# Minibinder variants against a DjlA N-terminal domain-containing protein

The target is the co-chaperone DjlA N-terminal domain-containing protein from Clostridium bornimense.

Target sequence: MFLKELNKDEAIAFTNLMSEFVLADEEVGKGEEALMERLYNEIGFPEEELVAVSFEDAINTIKSSSDRIKNIVYFELIKIGLADGEYNLDEVEFLQALGDNLEIARSKRIAFSNYYYKYSDVNVEESEEARKEVEDIINN

Starting binder sequence: MTEAEILKEKARGVIEKIRAALREYGGDPGEPVVVNIKTAAAEVEAQVDATPDDGGAKTVKKLLEVARGLLVRLMFAARRVAKANQ

Co-folded model of the target and the binder:
């Protein structure tokens, strides 16, 4: 939904944060694979341009971005953690570190998580209400 | 073992997975993303081998993270080819 707003450097950073998030336990689940593929397609840059960089370089790129971009990155990564219905401990720790590095307020992190639970049965791209709600969380 | 030695073993393991996947790649090996992955994996391995076992842990950790990103990129290229061949 929002990954089209990333410029090329931000897209490179996001894909590498995604890779570290899902490979923390050295395996990618099938639900995670399908979601990651959809997110790669949404980003819209050619595969060959989405080069590998370190986690430190990726996080530093996003730390330099606007608050809107930081919120988008956090929001889209928690979607992956919820793909199998529950966070595991490694995912919780990664997202806590990510939120801290990107300086995302705890109330906002909670609002993003509650959003996914509230709209778990809804196609959010087809719901004006769901789109407006997440825009309000990202912007405020 | 030092922290760097442990991380080097992990990085070499990821690089071997990349090589295995490249050998089994069902698409065009001249495809830009595949050529880039092969080149970058070789560069990562050379830098891992050049990094000291004493004091090099931070550098090797970055190299391991890059290698993991290369593996994920190759997995998606391979998945794309497998879907096209269905």
């Amino acid at each position: 939904m929002f990954l089209k707003e990333l410029n090329k450097d931000e897209a490179i950073a996001f894909t590498n944060l995604m890779s570290e998030f899902v490979l923390a336990d050295e395996e990618v689940g099938k639900g995670e694979e399908a979601l990651m593929e959809r997110l790669y397609n949404e980003i819209g840059f050619p595969e060959e341009e989405l080069v590998a960089v370190s986690f430190e370089d990726a996080i530093n790129t996003i730390k330099s971005s606007s608050d809107r971009i930081k919120n988008i990155v956090y929001f889209e990564l928690i979607k992956i953690g919820l793909a199998d219905g529950e966070y595991n401990l490694d995912e919780v720790e990664f997202l806590q570190a990510l939120g801290d590095n990107l300086e995302i307020a705890r109330s906002k992190r909670i609002a993003f998580s509650n959003y996914y639970y509230k709209y778990s049965d809804v196609n959010v791209e087809e719901s004006e209400e769901a789109r407006k709600e997440v825009e309000d969380i990202i912007n405020n | 073992m030092t922290e760097a030695e442990i991380l080097k073993e992990k990085a070499r393991g990821v690089i071997e997975k990349i090589r295995a996947a490249l050998r089994e790649y069902g698409g065009d090996p001249g495809e830009p993303v595949v050529v880039n992955i092969k080149t970058a994996a070789a560069e990562v391995e050379a830098q891992v081998d050049a990094t000291p076992d004493d004091g090099g842990a931070k550098t090797v950790k970055k190299l391991l993270e890059v290698a993991r990103g290369l593996l994920v990129r190759l997995m998606f290229a391979a998945r794309r080819v497998a879907k096209a061949n269905q």

All structures and outcomes here are computed predictions rather than measurements, and real binding may differ.

## Asn36→Ser, Glu65→Trp, Lys83→Asn

Model output for Asn36→Ser, Glu65→Trp and Lys83→Asn: greatly impaired binding relative to the starting design. In binder helix 3, Glu65 originally lies against target Glu20 and Phe55 and hydrogen-bonds to the latter's backbone, while Lys83 forms a salt bridge with target Glu37. Asn36, in helix 2, only grazes target Glu48. The variant cannot be placed reliably, so its contacts are unknown.

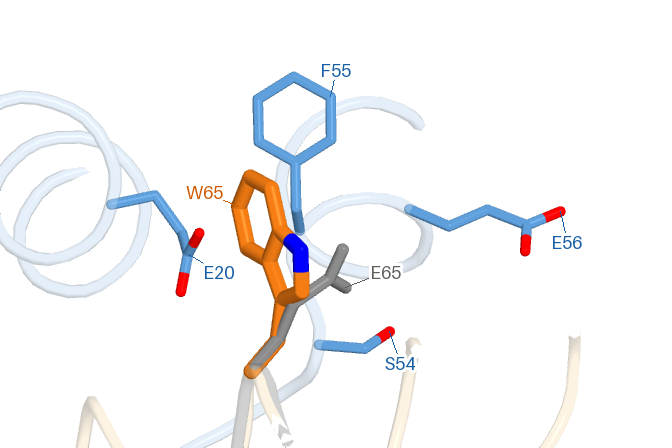
Glu65→Trp overlaid on the earlier pose, with the old side chain gray, the new one orange, and target Glu20, Ser54, Phe55 and Glu56 blue. Only one of the repeated predictions is pictured each time, with dashes for its possible hydrogen bonds; the text counts only contacts that most of the models share.

## Glu65→Pro, Arg73→Asn, Lys83→Gln

The sequence containing Glu65→Pro, Arg73→Asn and Lys83→Gln is predicted to bind far more loosely. No dependable complex emerges. Proline may distort helix 3, asparagine may fall short of the backbone of target Glu47 and Leu50, where Arg73 hydrogen-bonds, and glutamine lacks the charge to pair with target Glu37.

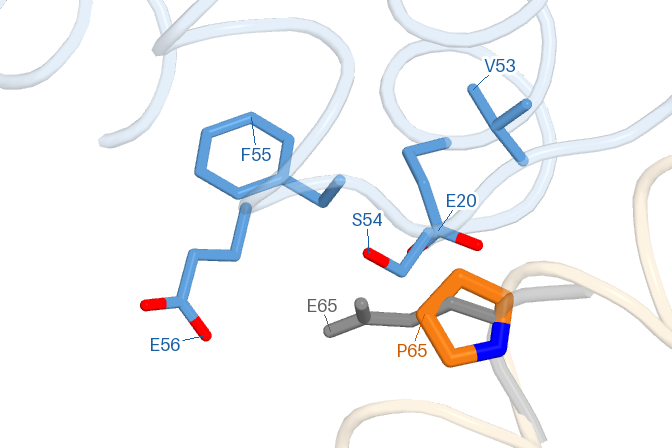
Glu65→Pro overlaid on the earlier pose, near target Glu20 and Phe55.

## Lys62→Gln, Leu70→Phe

The Lys62→Gln, Leu70→Phe variant is expected to show much weaker binding than the running best. Its position on the target is uncertain. Glutamine removes the charge that pairs Lys62 with target Glu56, and phenylalanine may be too bulky where Leu70 meets target Ala52.

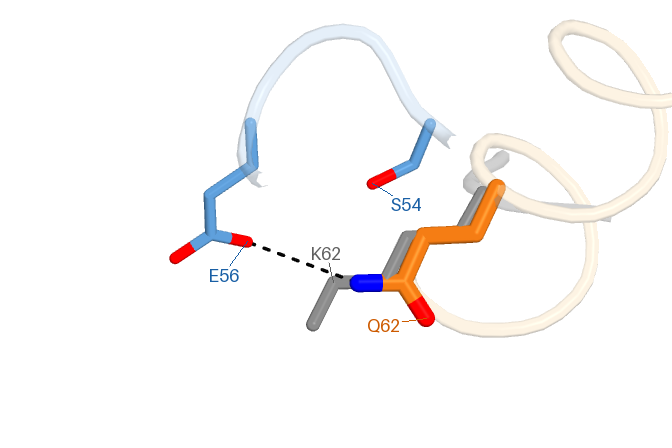
Lys62→Gln beside target Ser54 and Glu56.

## Pro32→Lys, Val33→Ala, Arg73→Glu

Introducing Pro32→Lys, Val33→Ala and Arg73→Glu sharply decreases predicted affinity. The model finds no convincing arrangement. In helix 2 of the running best, Pro32 brushes target Glu48 and Val33 rests on target Glu47 and Glu48. Alanine offers less surface there, and a glutamate at 73 is plausibly repelled by this acidic patch.

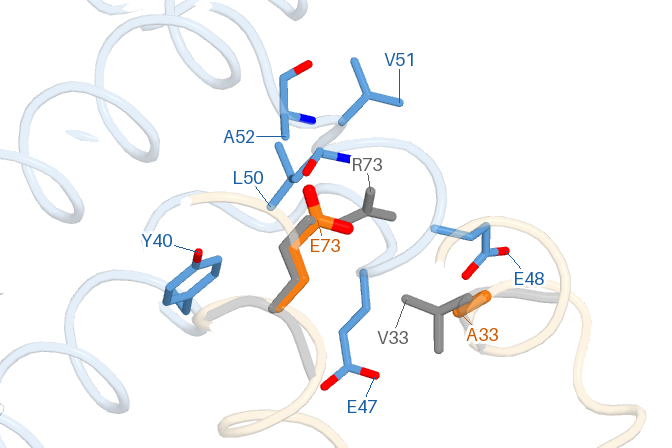
Arg73→Glu and Val33→Ala overlaid on the earlier pose, near target Glu47, Glu48 and Leu50.

## Glu31→Leu, Met75→Phe, Arg80→Ser

The computed verdict on Glu31→Leu, Met75→Phe and Arg80→Ser is strongly detrimental, so the starting design remains the running best. Replacing loop residue Glu31 removes a like charge near target Glu47, but serine cannot keep Arg80's salt bridge to that same residue. A rigid ring also replaces flexible Met75, which contacts target Val28. Without a trustworthy pose, the cause stays open.

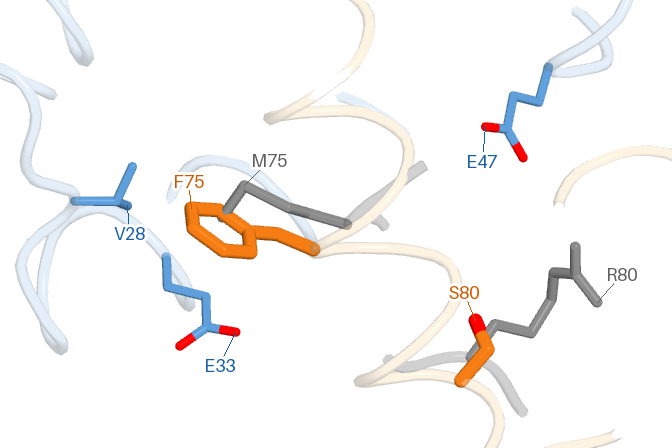
Met75→Phe and Arg80→Ser with target Val28, Glu33 and Glu47.

## Phe76→Leu, Arg79→Ala

The modelled interaction between the target and the Phe76→Leu, Arg79→Ala variant benefits, and both helix 3 mutations are carried forward. Phe76 lies against target Met36, Glu37 and Tyr40, whereas Leu76 meets Glu33, Met36 and Tyr40. Ala79 gives up salt bridges to target Glu33 and Glu37. Meanwhile binder Val72 gains target Val22 and Met36, and binder Arg68 hydrogen-bonds to the backbone of target Leu23. The smaller side chains may together let the helix settle better onto this hydrophobic surface.

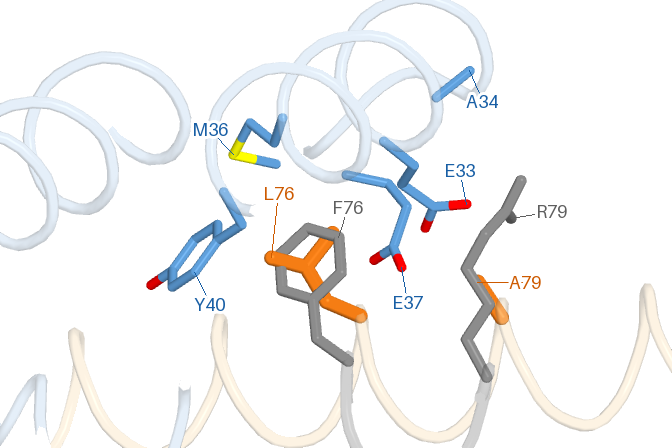
Phe76→Leu and Arg79→Ala with target Glu33, Met36, Glu37 and Tyr40.

## Asp53→Asn, Val72→Phe, Arg73→Ile

Model output for Asp53→Asn, Val72→Phe and Arg73→Ile: greatly improved binding, making this the running best. Phe72 keeps valine's contacts with target Ser19, Val22, Leu23 and Met36 and adds Thr15, Met18 and Leu39, apparently filling a largely hydrophobic pocket between target helices. Ile73 gives up arginine's hydrogen bonds and makes nonpolar contact with target Leu50 and Val51. Binder loop position 53 has no lasting contact before or after. The ring is a plausible contributor, but its effect is not isolated.

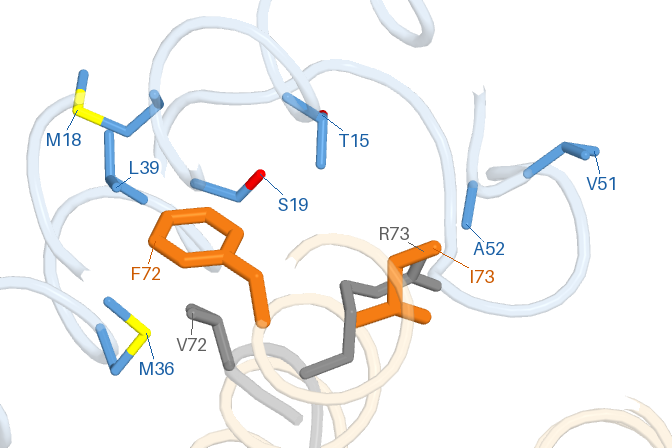
Val72→Phe and Arg73→Ile with target Thr15, Met18, Met36, Leu39 and Val51.

## Lys62→Thr, Ile73→Thr

The sequence containing Lys62→Thr and Ile73→Thr is predicted to bind more loosely. Thr62 loses the salt bridge to target Glu56 and only skims Ser54. Thr73 touches target Glu47 and hydrogen-bonds to the Leu50 backbone, but loses isoleucine's packing against Leu50 and Val51. The new polar contact seems insufficient to repay these losses.

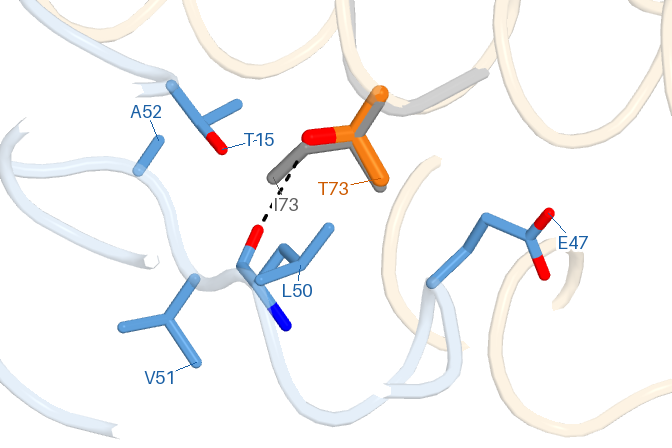
Ile73→Thr with target Glu47, Leu50 and Val51.

## Gly69→Phe, Ala77→His

The Gly69→Phe, Ala77→His variant is expected to show weaker binding than the running best. Where glycine in helix 3 hardly meets the target, Phe69 contacts target Thr15, Asn16, Leu50, Val51 and Ala52. His77 adds a hydrogen bond to target Glu47. However, binder Lys62 loses target Ser54 and Glu56, and binder Val33 loses target Glu47. The added bulk may gain local contacts at the expense of fit elsewhere.

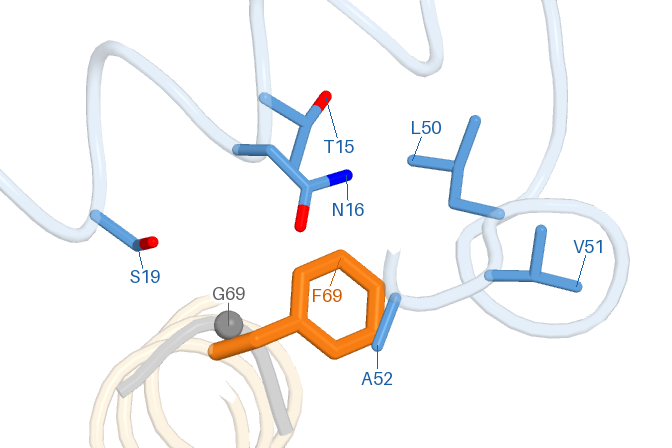
Gly69→Phe among target Thr15, Asn16, Leu50, Val51 and Ala52.

## Leu64→Met, Arg68→Lys, Phe72→Asn

Introducing Leu64→Met, Arg68→Lys and Phe72→Asn into helix 3 greatly decreases predicted affinity. Position 64 makes no persistent contact either way, and Lys68 preserves the salt bridge to target Glu20. Asn72 retains only target Ser19, suggesting that a small polar side chain leaves the hydrophobic pocket unfilled.

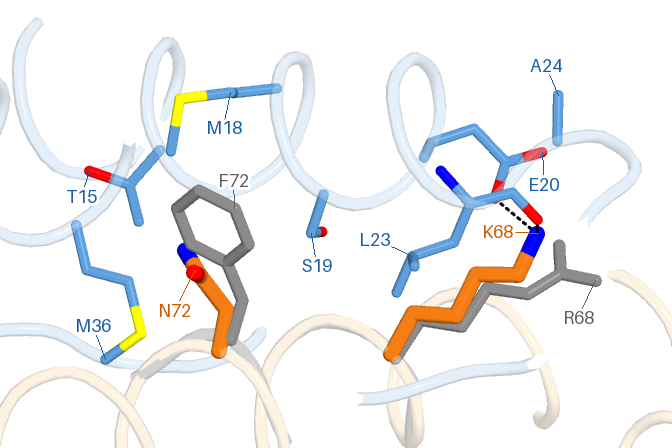
Phe72→Asn and Arg68→Lys with target Met18, Ser19, Glu20 and Leu23.

## Lys17→Phe, Val33→Ile, Arg68→Tyr

For Lys17→Phe, Val33→Ile and Arg68→Tyr, the predicted verdict is highly detrimental. Lys17, in helix 1, loses its hydrogen bond to the backbone of target Glu26, and Arg68's salt bridge to target Glu20 disappears. The binder moves, bringing Phe17, Ile33 and Tyr68 near target Asn114, Tyr87 and Ile110, respectively. The lost polar links may help hold it at the original site.

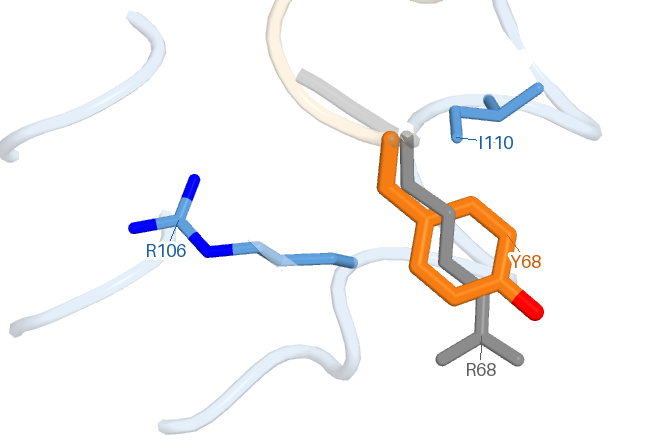
Arg68→Tyr near target Arg106 and Ile110, with the old binder overlaid on the new pose.

## Glu65→Lys, Ala77→Pro, Lys83→Glu

The modelled interaction with the Glu65→Lys, Ala77→Pro, Lys83→Glu variant suffers severely. No reliable binding geometry results. Lysine might seem a better neighbour for target Glu20, but any benefit could be masked: Pro77 probably disrupts helix 3, and Glu83 puts a like charge opposite target Glu37.

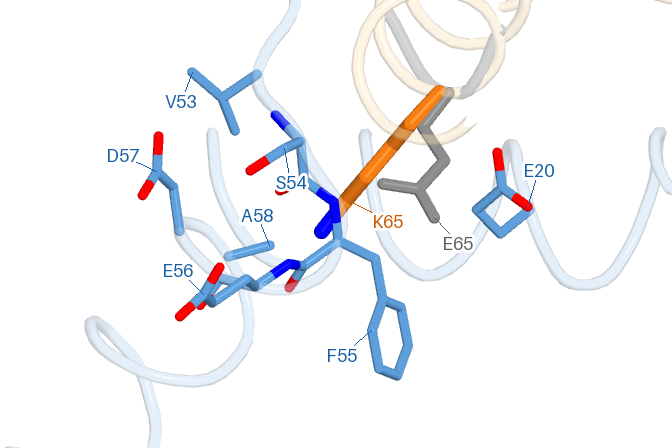
Glu65→Lys overlaid on the earlier pose, near target Glu20, Phe55 and Glu56.

## Leu70→Glu, Leu76→Thr

Model output for Leu70→Glu and Leu76→Thr: impaired binding. Glu70 still touches target Ala52, though it brings charge to a nonpolar contact. Leu76 lies on target Met36 and Leu39 in the running best, while Thr76 meets Tyr40 and Glu47 instead. Both positions may prefer hydrophobic side chains.

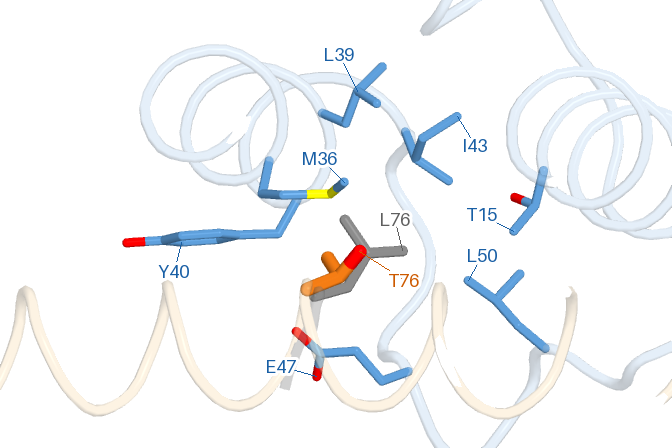
Leu76→Thr with target Met36, Leu39, Tyr40 and Glu47.

## Phe72→Ile, Leu76→Phe, Ala77→Val

The sequence containing Phe72→Ile, Leu76→Phe and Ala77→Val is predicted to bind much more loosely. Ile72 keeps target Ser19, Leu23 and Met36 but misses Thr15, Met18, Val22 and Leu39. Phe76 reaches target Met18, Met36, Tyr40 and Leu50, and Val77 stays against target Glu47. Binder Lys83 loses its salt bridge. A ring one helical turn along seems a poor substitute for one at 72.

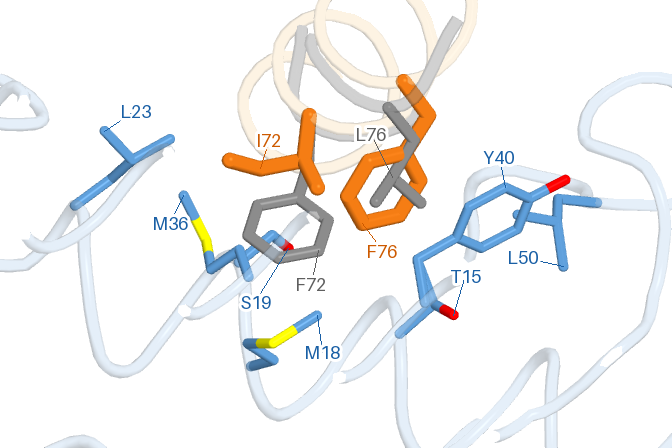
Phe72→Ile and Leu76→Phe with target Met18, Leu23, Met36 and Tyr40.

## Lys17→His, Arg68→Ala

The Lys17→His, Arg68→Ala variant is expected to show far weaker binding than the running best. His17 loses the hydrogen bond to target Glu26 and merely brushes Val28. Ala68 loses the salt bridge to target Glu20 and close contact with Leu23 and Ala24. These positions may need the reach and charge of long basic side chains.

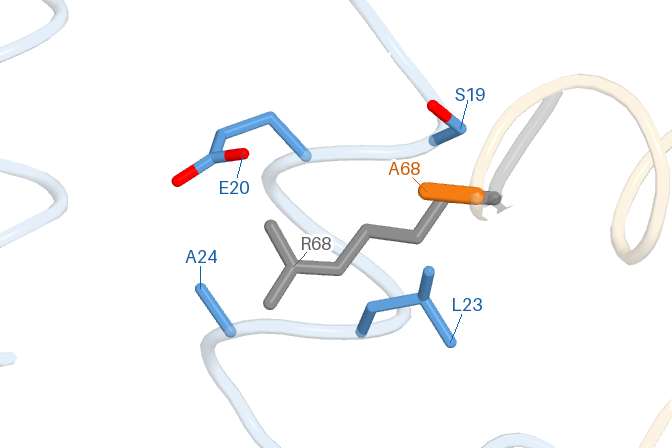
Arg68→Ala with target Ser19, Glu20, Leu23 and Ala24.

## Leu76→Phe, Ala77→Trp, Ala79→Arg

Introducing Leu76→Phe, Ala77→Trp and Ala79→Arg steeply decreases computed affinity. Phe76 keeps target Met36 but trades Leu39 for Tyr40. Trp77 still contacts only target Glu47, and Arg79 meets target Glu33 instead of Met36. Binder Leu71 and Phe72 lose target Leu23 and Val22, respectively, so the combined bulk may prop the helix away from the pocket.

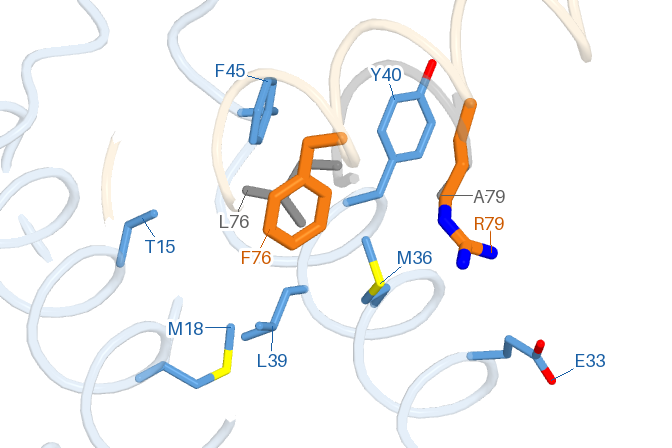
Leu76→Phe and Ala79→Arg with target Glu33, Met36, Leu39 and Tyr40.

## Phe72→Arg, Ala79→Glu

The computed verdict on Phe72→Arg with Ala79→Glu is severely detrimental. The binder has no well-defined placement. Charged groups replace both the ring in the pocket and the methyl against target Met36, and burying them would probably be costly.

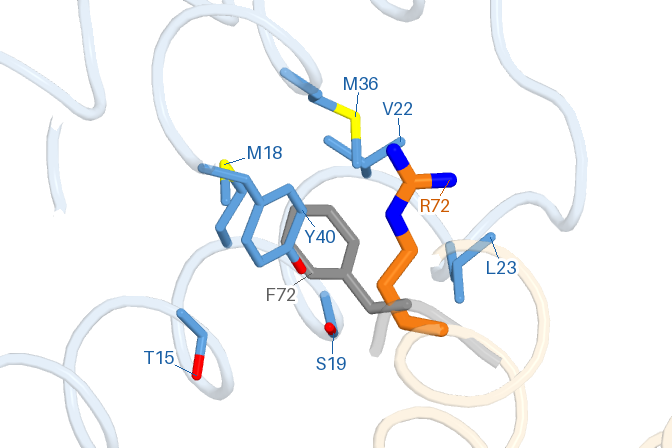
Phe72→Arg with target Met18, Val22, Leu23 and Met36.

## Ala21→Leu, Glu43→Thr

The predicted interaction with the Ala21→Leu, Glu43→Thr variant is essentially unaffected, and the running best stays. These binder positions, in helices 1 and 2, have no sustained target contact before or after. New contacts elsewhere, including binder Ala79 and Lys83 against target Tyr40, bring no evident advantage.

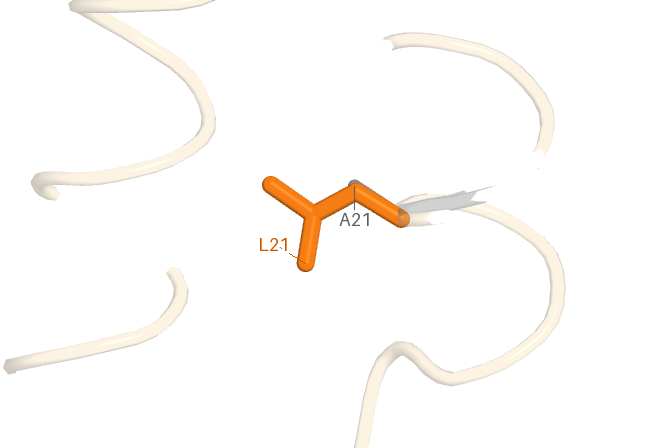
Ala21→Leu, with no target residue close enough to draw.

## Leu70→Phe, Phe72→Met, Met75→Ile

The sequence containing Leu70→Phe, Phe72→Met and Met75→Ile is predicted to bind far more loosely. Phe70 remains on target Ala52, while Met72 keeps only target Met18, Ser19 and Leu23. Met75 spans target Leu23, Glu32 and Met36, but Ile75 scarcely reaches Leu23. The salt bridge from binder Lys83 also goes. Shape and reach appear to matter beyond hydrophobicity alone.

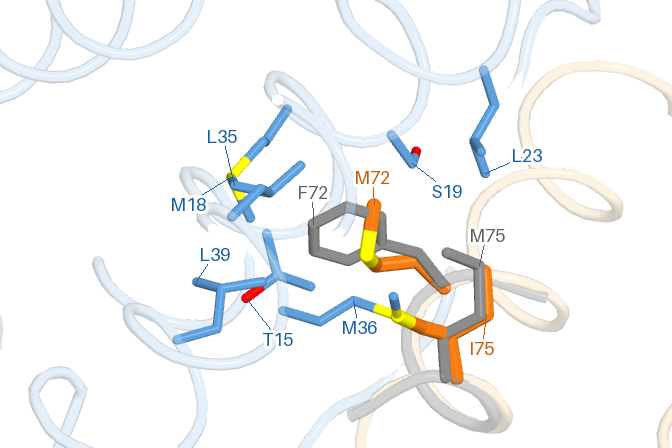
Phe72→Met and Met75→Ile with target Met18, Ser19, Leu23 and Met36.

## The final design and what the predictions favor

The overall best design carries Asp53→Asn, Val72→Phe, Arg73→Ile, Phe76→Leu and Arg79→Ala. It is predicted to bind far better than the start, with a confidently modelled interface.

Final binder sequence: MTEAEILKEKARGVIEKIRAALREYGGDPGEPVVVNIKTAAAEVEAQVDATPNDGGAKTVKKLLEVARGLLFILMLAAARVAKANQ

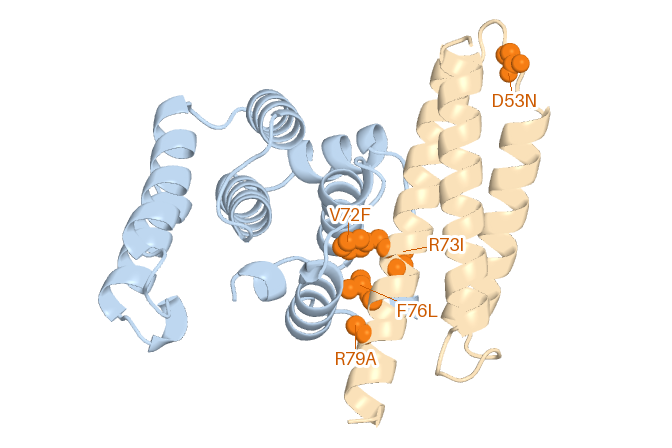
The whole final complex, with the target pale blue, the binder pale orange and side chains that differ from the start as orange spheres.

The predictions favor an interface carried by binder helix 3, with a hydrophobic centre. An aromatic Phe72 occupies the pocket lined by target Met18, Val22, Leu23, Met36 and Leu39, flanked by flexible Met75 and medium-sized Leu76. Nonpolar Leu70 and Ile73 cover the target loop from Leu50 to Ala52. Small residues are favored at binder positions 69, 77 and 79.

Around this centre, the predictions favor long basic side chains: binder Lys62, Arg68, Arg80 and Lys83 pair with target Glu56, Glu20, Glu47 and Glu37, respectively, and binder Lys17 reaches the backbone of target Glu26.

Every variant combines mutations, so these individual preferences remain inferences. Taken together, the predictions argue against polar or charged residues in the hydrophobic centre, proline in helix 3, removal of the surrounding positive charges, and extra bulk at the small positions, even when it adds contacts.